# Recognizing a charged helical surface of CEBPZOS with an antibody Fv

The site considered here, on the protein CEBPZOS from Episquamata, poses a mixed chemical problem. Flexible charged side chains, mostly basic, share a helical surface with a few hydrophobic ones, and the chain ends in a short polar tail. One antibody Fv has to accommodate all three features.

Target sequence: MNPELARKIFKGVIFVEIIGVTSAYALYAKMDNNQDFRQKMHRRYPSILEVYYKCNEYAGFHGKREKDHKAWLINKS

Starting Fv: VH: EVQLVESGGALVQPGRSLRLSCAASGFTFSGYFMHWVRQAPGKGLEWVSGITDRVPVAGYADSVKGRFTISRDNAKNSLYLQVNSLRAEDTALYYCVKEEPLEYEPGDFAYVLLYWGQGTLVTVSS VL: DIVMTQFPLSLPVTPGEPASISCRSSQSVVDSDGNNLLDWYLQKPGQSPQLLIYLASNRFSGVPDRFSGSGSGTDFTLKISRVEAEDVGVYYCMQDRNLRTFGQGTRLEIK

Numbering is sequential along each chain, not by an antibody scheme. Binder residues are marked VH or VL, and all others belong to the target. Every structure, gain, loss and neutral effect described here is computed rather than measured. The starting Fv serves as the current lead until a variant improves on it.

## 1. Edits in CDR-H2, H3 and L3

Once VH glycine 50 to isoleucine, VH phenylalanine 109 to glutamate, VH tyrosine 111 to phenylalanine and VL asparagine 98 to aspartate are introduced, the predicted interaction is severely undermined. In the lead, VH Phe109 lies against Arg43 and Arg44, and VH Tyr111 against Gln39. Glutamate might suit those arginines, but it gives up aromatic packing. The variant cannot be placed reliably on the target, so the cause remains open.

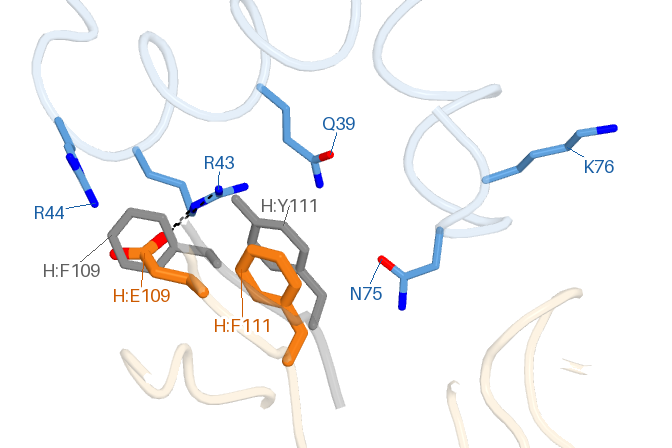
VH phenylalanine 109 to glutamate and VH tyrosine 111 to phenylalanine, with old side chains gray, new ones orange, and target residues, including Gln39, Arg43 and Arg44, blue. In every panel, a dashed line is a polar contact in that particular model; the text goes by what most predictions agree on, which may be fewer bonds.

## 2. Edits in CDR-H2, L1 and L3

The form carrying VH glycine 50 to alanine, VH glycine 59 to aspartate, VL serine 32 to glycine and VL leucine 99 to isoleucine is predicted to perform worse than the current lead. Both VH glycines graze Leu73, and VL Ser32 hydrogen-bonds to the Ser77 backbone. Crowding or a lost bond could contribute, but no dependable structure emerges to show either.

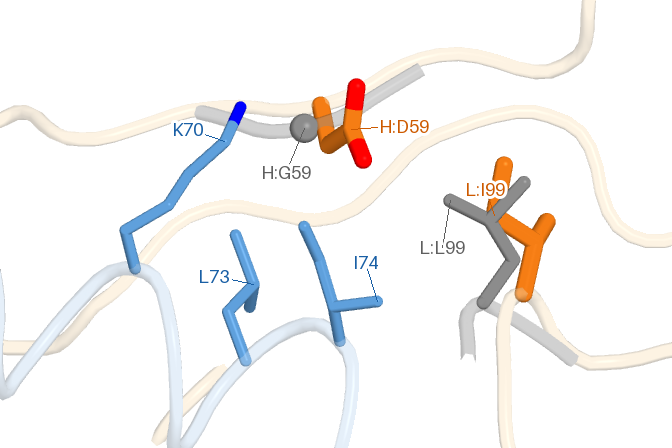
VH glycine 59 to aspartate and VL leucine 99 to isoleucine, with target Lys70, Leu73 and Ile74.

## 3. Alanine at VL 99

The computed binding outcome for VL leucine 99 to alanine, compared with the current lead, is a wash. This CDR-L3 residue keeps its main-chain hydrogen bond with Ile74, although both it and framework VH Trp47 stop packing there. The leucine side chain appears dispensable, but the edit is not retained.

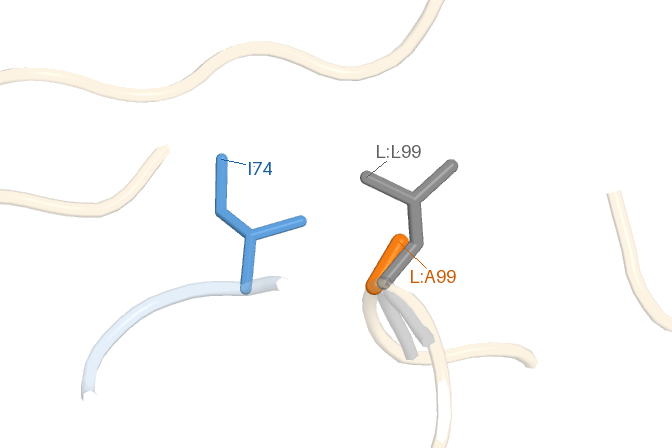
VL leucine 99 to alanine, beside target Ile74.

## 4. Edits in CDR-H1, H2, H3 and L3

Prediction places the combination of VH tyrosine 32 to isoleucine, VH threonine 52 to valine, VH aspartate 108 to asparagine and VL aspartate 96 to glutamate far below the current lead. Valine lacks the hydroxyl of VH Thr52, which hydrogen-bonds to His69. Asparagine removes the charge paired with Lys40, and glutamate lengthens the partner of Lys76. With the bound geometry uncertain, these effects cannot be separated.

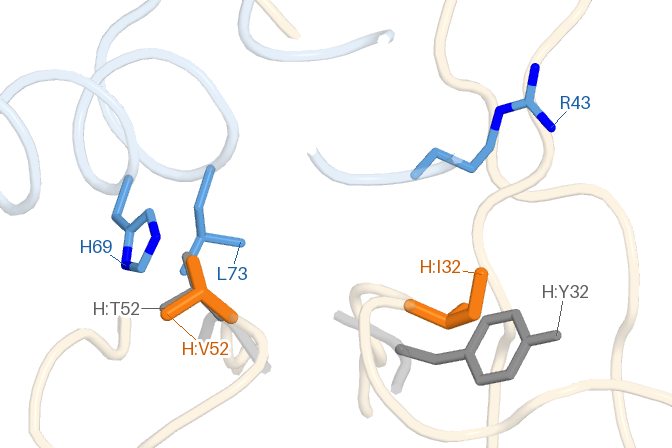
VH threonine 52 to valine and VH tyrosine 32 to isoleucine, with target Arg43, His69 and Leu73.

## 5. Proline at VH 50

Changing VH glycine 50 to proline greatly weakens predicted binding. The glycine only brushes Leu73, so lost contact explains little, and the variant has no reliable binding mode. Proline restricts the backbone and may distort the base of CDR-H2.

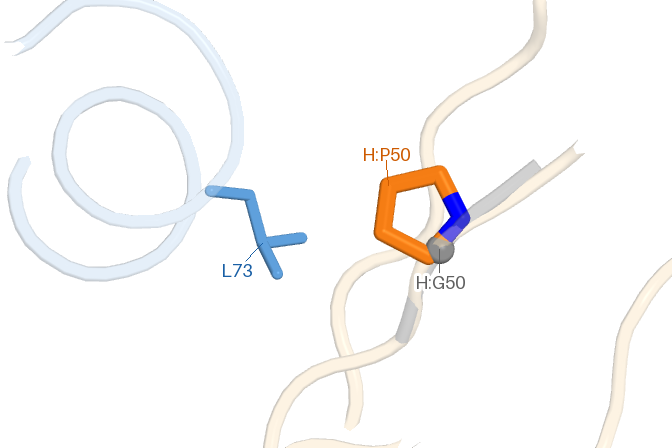
VH glycine 50 to proline, near target Leu73.

## 6. Tyrosine at VL 99

Once VL leucine 99 is changed to tyrosine, the modelled interaction is preserved about as in the current lead, which stays in place. Tyrosine, like leucine, rests against Ile74 and bonds to its backbone. Together with the alanine result, this suggests that the main chain matters more here than side-chain size.

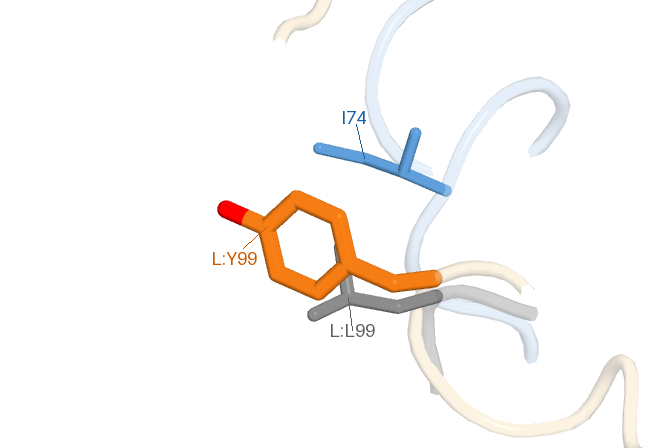
VL leucine 99 to tyrosine, beside target Ile74.

## 7. Glutamine at VL 97

Against the target, the VL arginine 97 to glutamine form is predicted to perform far worse than the current lead. This CDR-L3 arginine hydrogen-bonds to the Lys76 backbone through both main chain and side chain. Glutamine is shorter and neutral and may fail to hold the tail, though its own contacts cannot be assigned.

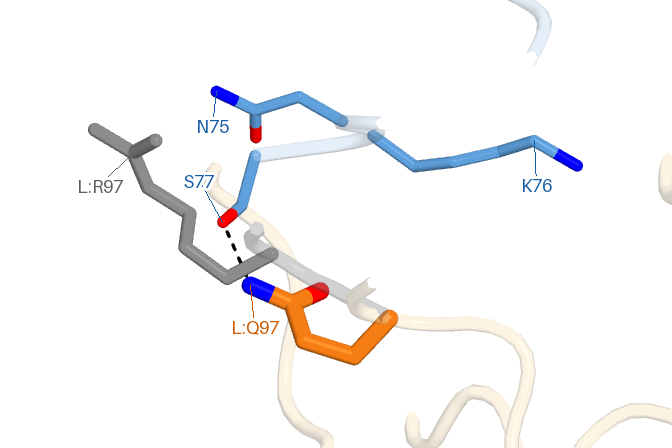
VL arginine 97 to glutamine, with target Asn75, Lys76 and Ser77.

## 8. Tryptophan at VH 108

Relative to the current lead, the computed outcome for VH aspartate 108 to tryptophan is a loss. A salt bridge from CDR-H3 to Lys40 gives way to a glancing contact. Elsewhere, VL Asp96 gains packing against Lys76, and VH Val55 loses its backbone hydrogen bond to His69. Aromatic bulk seems a poor replacement for the charge pair.

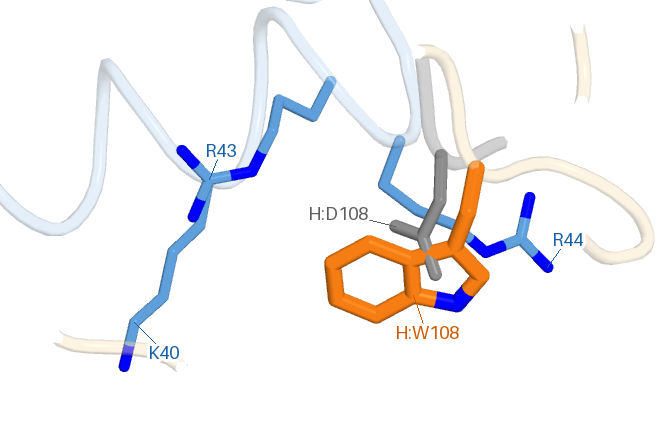
VH aspartate 108 to tryptophan, with target Lys40, Arg43 and Arg44 and the old binder superimposed on the new pose.

## 9. Edits in the three VH loops and CDR-L3

Modelling puts the variant with VH phenylalanine 33 to arginine, VH aspartate 53 to threonine, VH phenylalanine 109 to methionine and VL asparagine 98 to glutamine far below the current lead. In the lead, VH Phe33 covers Trp72 and Leu73, and VH Asp53 hydrogen-bonds to His42. A charge on that hydrophobic patch is plausibly costly, but no trustworthy complex results and no edit can be singled out.

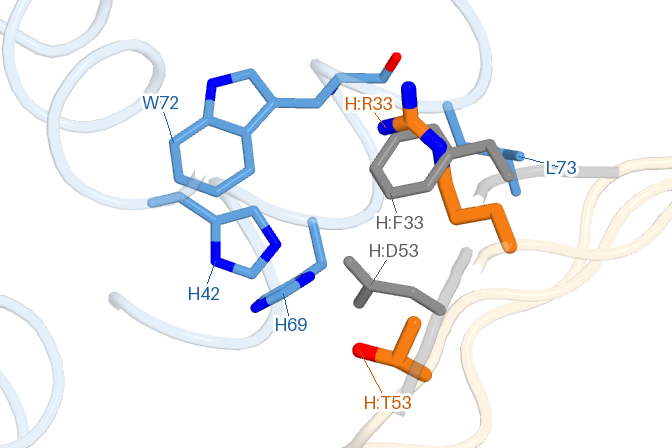
VH phenylalanine 33 to arginine and VH aspartate 53 to threonine, with target His42, His69, Trp72 and Leu73.

## 10. Edits in CDR-H2, H3, L1 and L3

Together, VH aspartate 53 to lysine, VH glycine 107 to arginine, VL aspartate 33 to threonine and VL leucine 99 to histidine sharply weaken predicted binding. In the lead, the two VH positions hydrogen-bond to His42 and Lys40, respectively. Adding cations near this basic helix may outweigh any relief from removing VL Asp33 beside Asp36, although the new arrangement is unresolved.

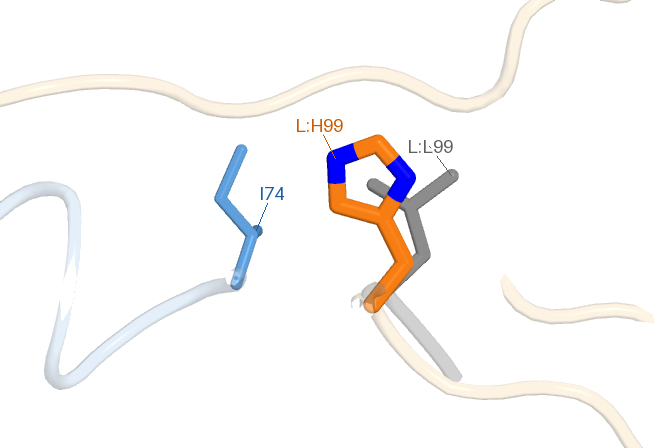
VL leucine 99 to histidine, beside target Ile74, with the variant superimposed on the earlier design's pose.

## 11. Edits in CDR-H1, H3, L1 and L3

Once VH phenylalanine 33 to arginine, VH glycine 107 to alanine, VL serine 32 to lysine and VL aspartate 96 to glutamate are combined, the computed interaction is badly undermined. The edits alter the partners of Trp72, Leu73, Lys40, Ser77 and Lys76, and no convincing placement is found. Added positive charge is again a possible but unisolated cause.

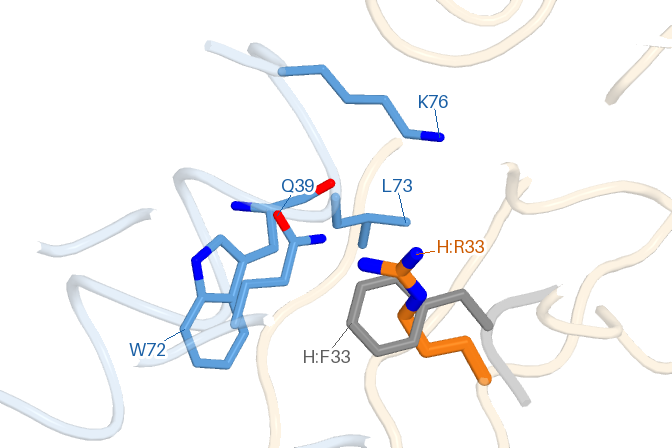
VH phenylalanine 33 to arginine, with target Gln39, Trp72, Leu73 and Lys76.

## 12. Tyrosine at VH 53

The VH aspartate 53 to tyrosine form is expected to perform far worse than the current lead. The compact CDR-H2 carboxylate hydrogen-bonds to His42, whereas tyrosine yields no credible bound structure. The position probably needs a small acidic partner, consistent with the mixed variants carrying threonine or lysine there.

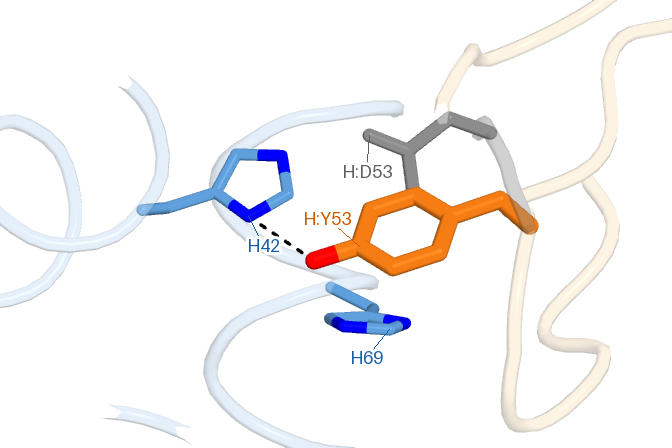
VH aspartate 53 to tyrosine, with target His42 and His69.

## 13. Aspartate at VH 107

With the current lead as the point of comparison, the predicted outcome for VH glycine 107 to aspartate is a gain. A backbone hydrogen bond to Lys40 is exchanged for a salt bridge with Arg44, which already pairs with VH Glu103. In CDR-H2, the backbone bond to His69 passes from VH Val55 to VH Arg54, and the valine gains packing against Glu66 and His69. A better charge match between CDR-H3 and the basic helix is the likely reason. This variant becomes the current lead.

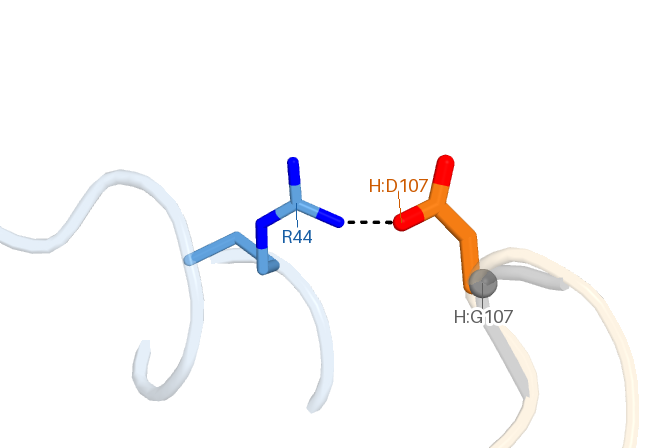
VH glycine 107 to aspartate, beside target Arg44.

## 14. Edits in CDR-H2, H3 and L1

Prediction places the set of VH glycine 59 to tyrosine, VH tyrosine 111 to threonine, VL aspartate 31 to histidine and VL aspartate 33 to leucine far below the current lead. Each new residue finds a partner: VH Tyr59 meets Ile74, VH Thr111 hydrogen-bonds to Lys76, VL His31 touches Lys76 and Ser77, and VL Leu33 touches Asp36. Two acids near Asp36 also disappear.

However, the packing of VH Tyr111 against Gln39 is lost, as are the newly acquired CDR-H2 contacts with Glu66 and His69. The contacts alone do not explain so large a decline.

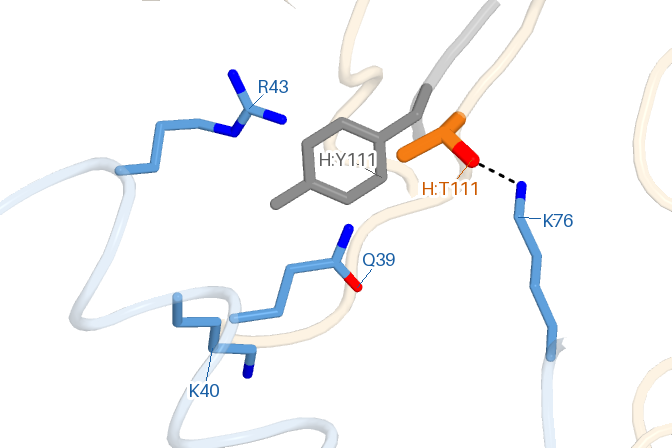
VH tyrosine 111 to threonine, with target Gln39, Lys40, Arg43 and Lys76.

## 15. Edits across CDR-H2, L1 and L3

Jointly, VH arginine 54 to valine, VL aspartate 31 to serine, VL asparagine 98 to histidine and VL leucine 99 to alanine strengthen predicted binding over the current lead. VL Ser31 removes a negative charge near Asp36, VL His98 packs against the previously grazed Asn75, and VL Ala99 keeps both packing and the backbone bond with Ile74.

Meanwhile, VH Val54 largely gives up the arginine's contacts with His42 and His69, and VL Arg100 loses its hydrogen bond to the Leu73 backbone. Reduced repulsion and closer packing on the tail may outweigh these losses, but the credit belongs to the set. All four edits are carried forward.

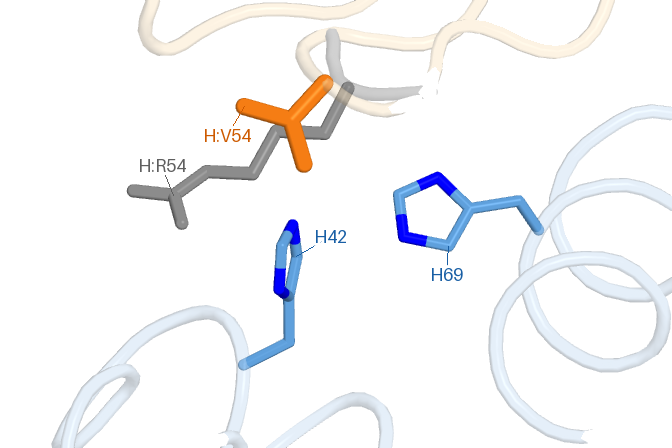
VH arginine 54 to valine, with target His42 and His69.

## The resulting design

Variant 15 is the best overall. It combines VH Val54 and VH Asp107 with VL Ser31, VL His98 and VL Ala99. It is predicted to be far better than the starting Fv, with moderate confidence in the modelled interface.

Final Fv: VH: EVQLVESGGALVQPGRSLRLSCAASGFTFSGYFMHWVRQAPGKGLEWVSGITDVVPVAGYADSVKGRFTISRDNAKNSLYLQVNSLRAEDTALYYCVKEEPLEYEPDDFAYVLLYWGQGTLVTVSS VL: DIVMTQFPLSLPVTPGEPASISCRSSQSVVSSDGNNLLDWYLQKPGQSPQLLIYLASNRFSGVPDRFSGSGSGTDFTLKISRVEAEDVGVYYCMQDRHARTFGQGTRLEIK

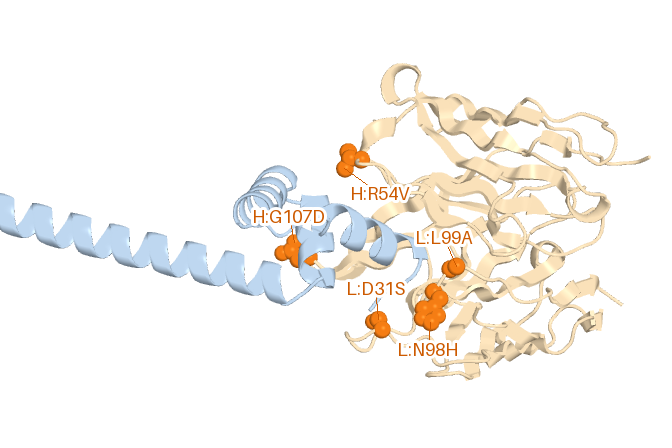
The whole final complex, with the target pale blue, the binder pale orange and side chains that differ from the start as orange spheres.

## What this target asks of a binder

The predictions favor acidic partners for the basic residues: VH Glu103 and VH Asp107 for Arg44, VH Asp108 for Lys40, and VL Asp96 for Lys76. Single edits support the two VH aspartates. They also support keeping VH Asp53 at His42, the long VL Arg97 at the Lys76 backbone, and glycine rather than proline at VH 50.

The favored design supplies aromatic packing from VH Phe33 on Trp72 and Leu73, VH Phe109 on Arg43 and VH Tyr111 on Gln39. VH Thr52 offers His69 a hydroxyl, with nonpolar VH Val55 and VH Val57 alongside. None of these is tested alone. VL 99 bonds through its backbone and tolerates both alanine and tyrosine.

The predictions argue against bulky aromatics in place of VH Asp53 or VH Asp108 and, less directly, against new cations facing the basic helix or hydrophobic patch. Removing an acid near Asp36 may help, but neither that nor additional contact guarantees better predicted binding.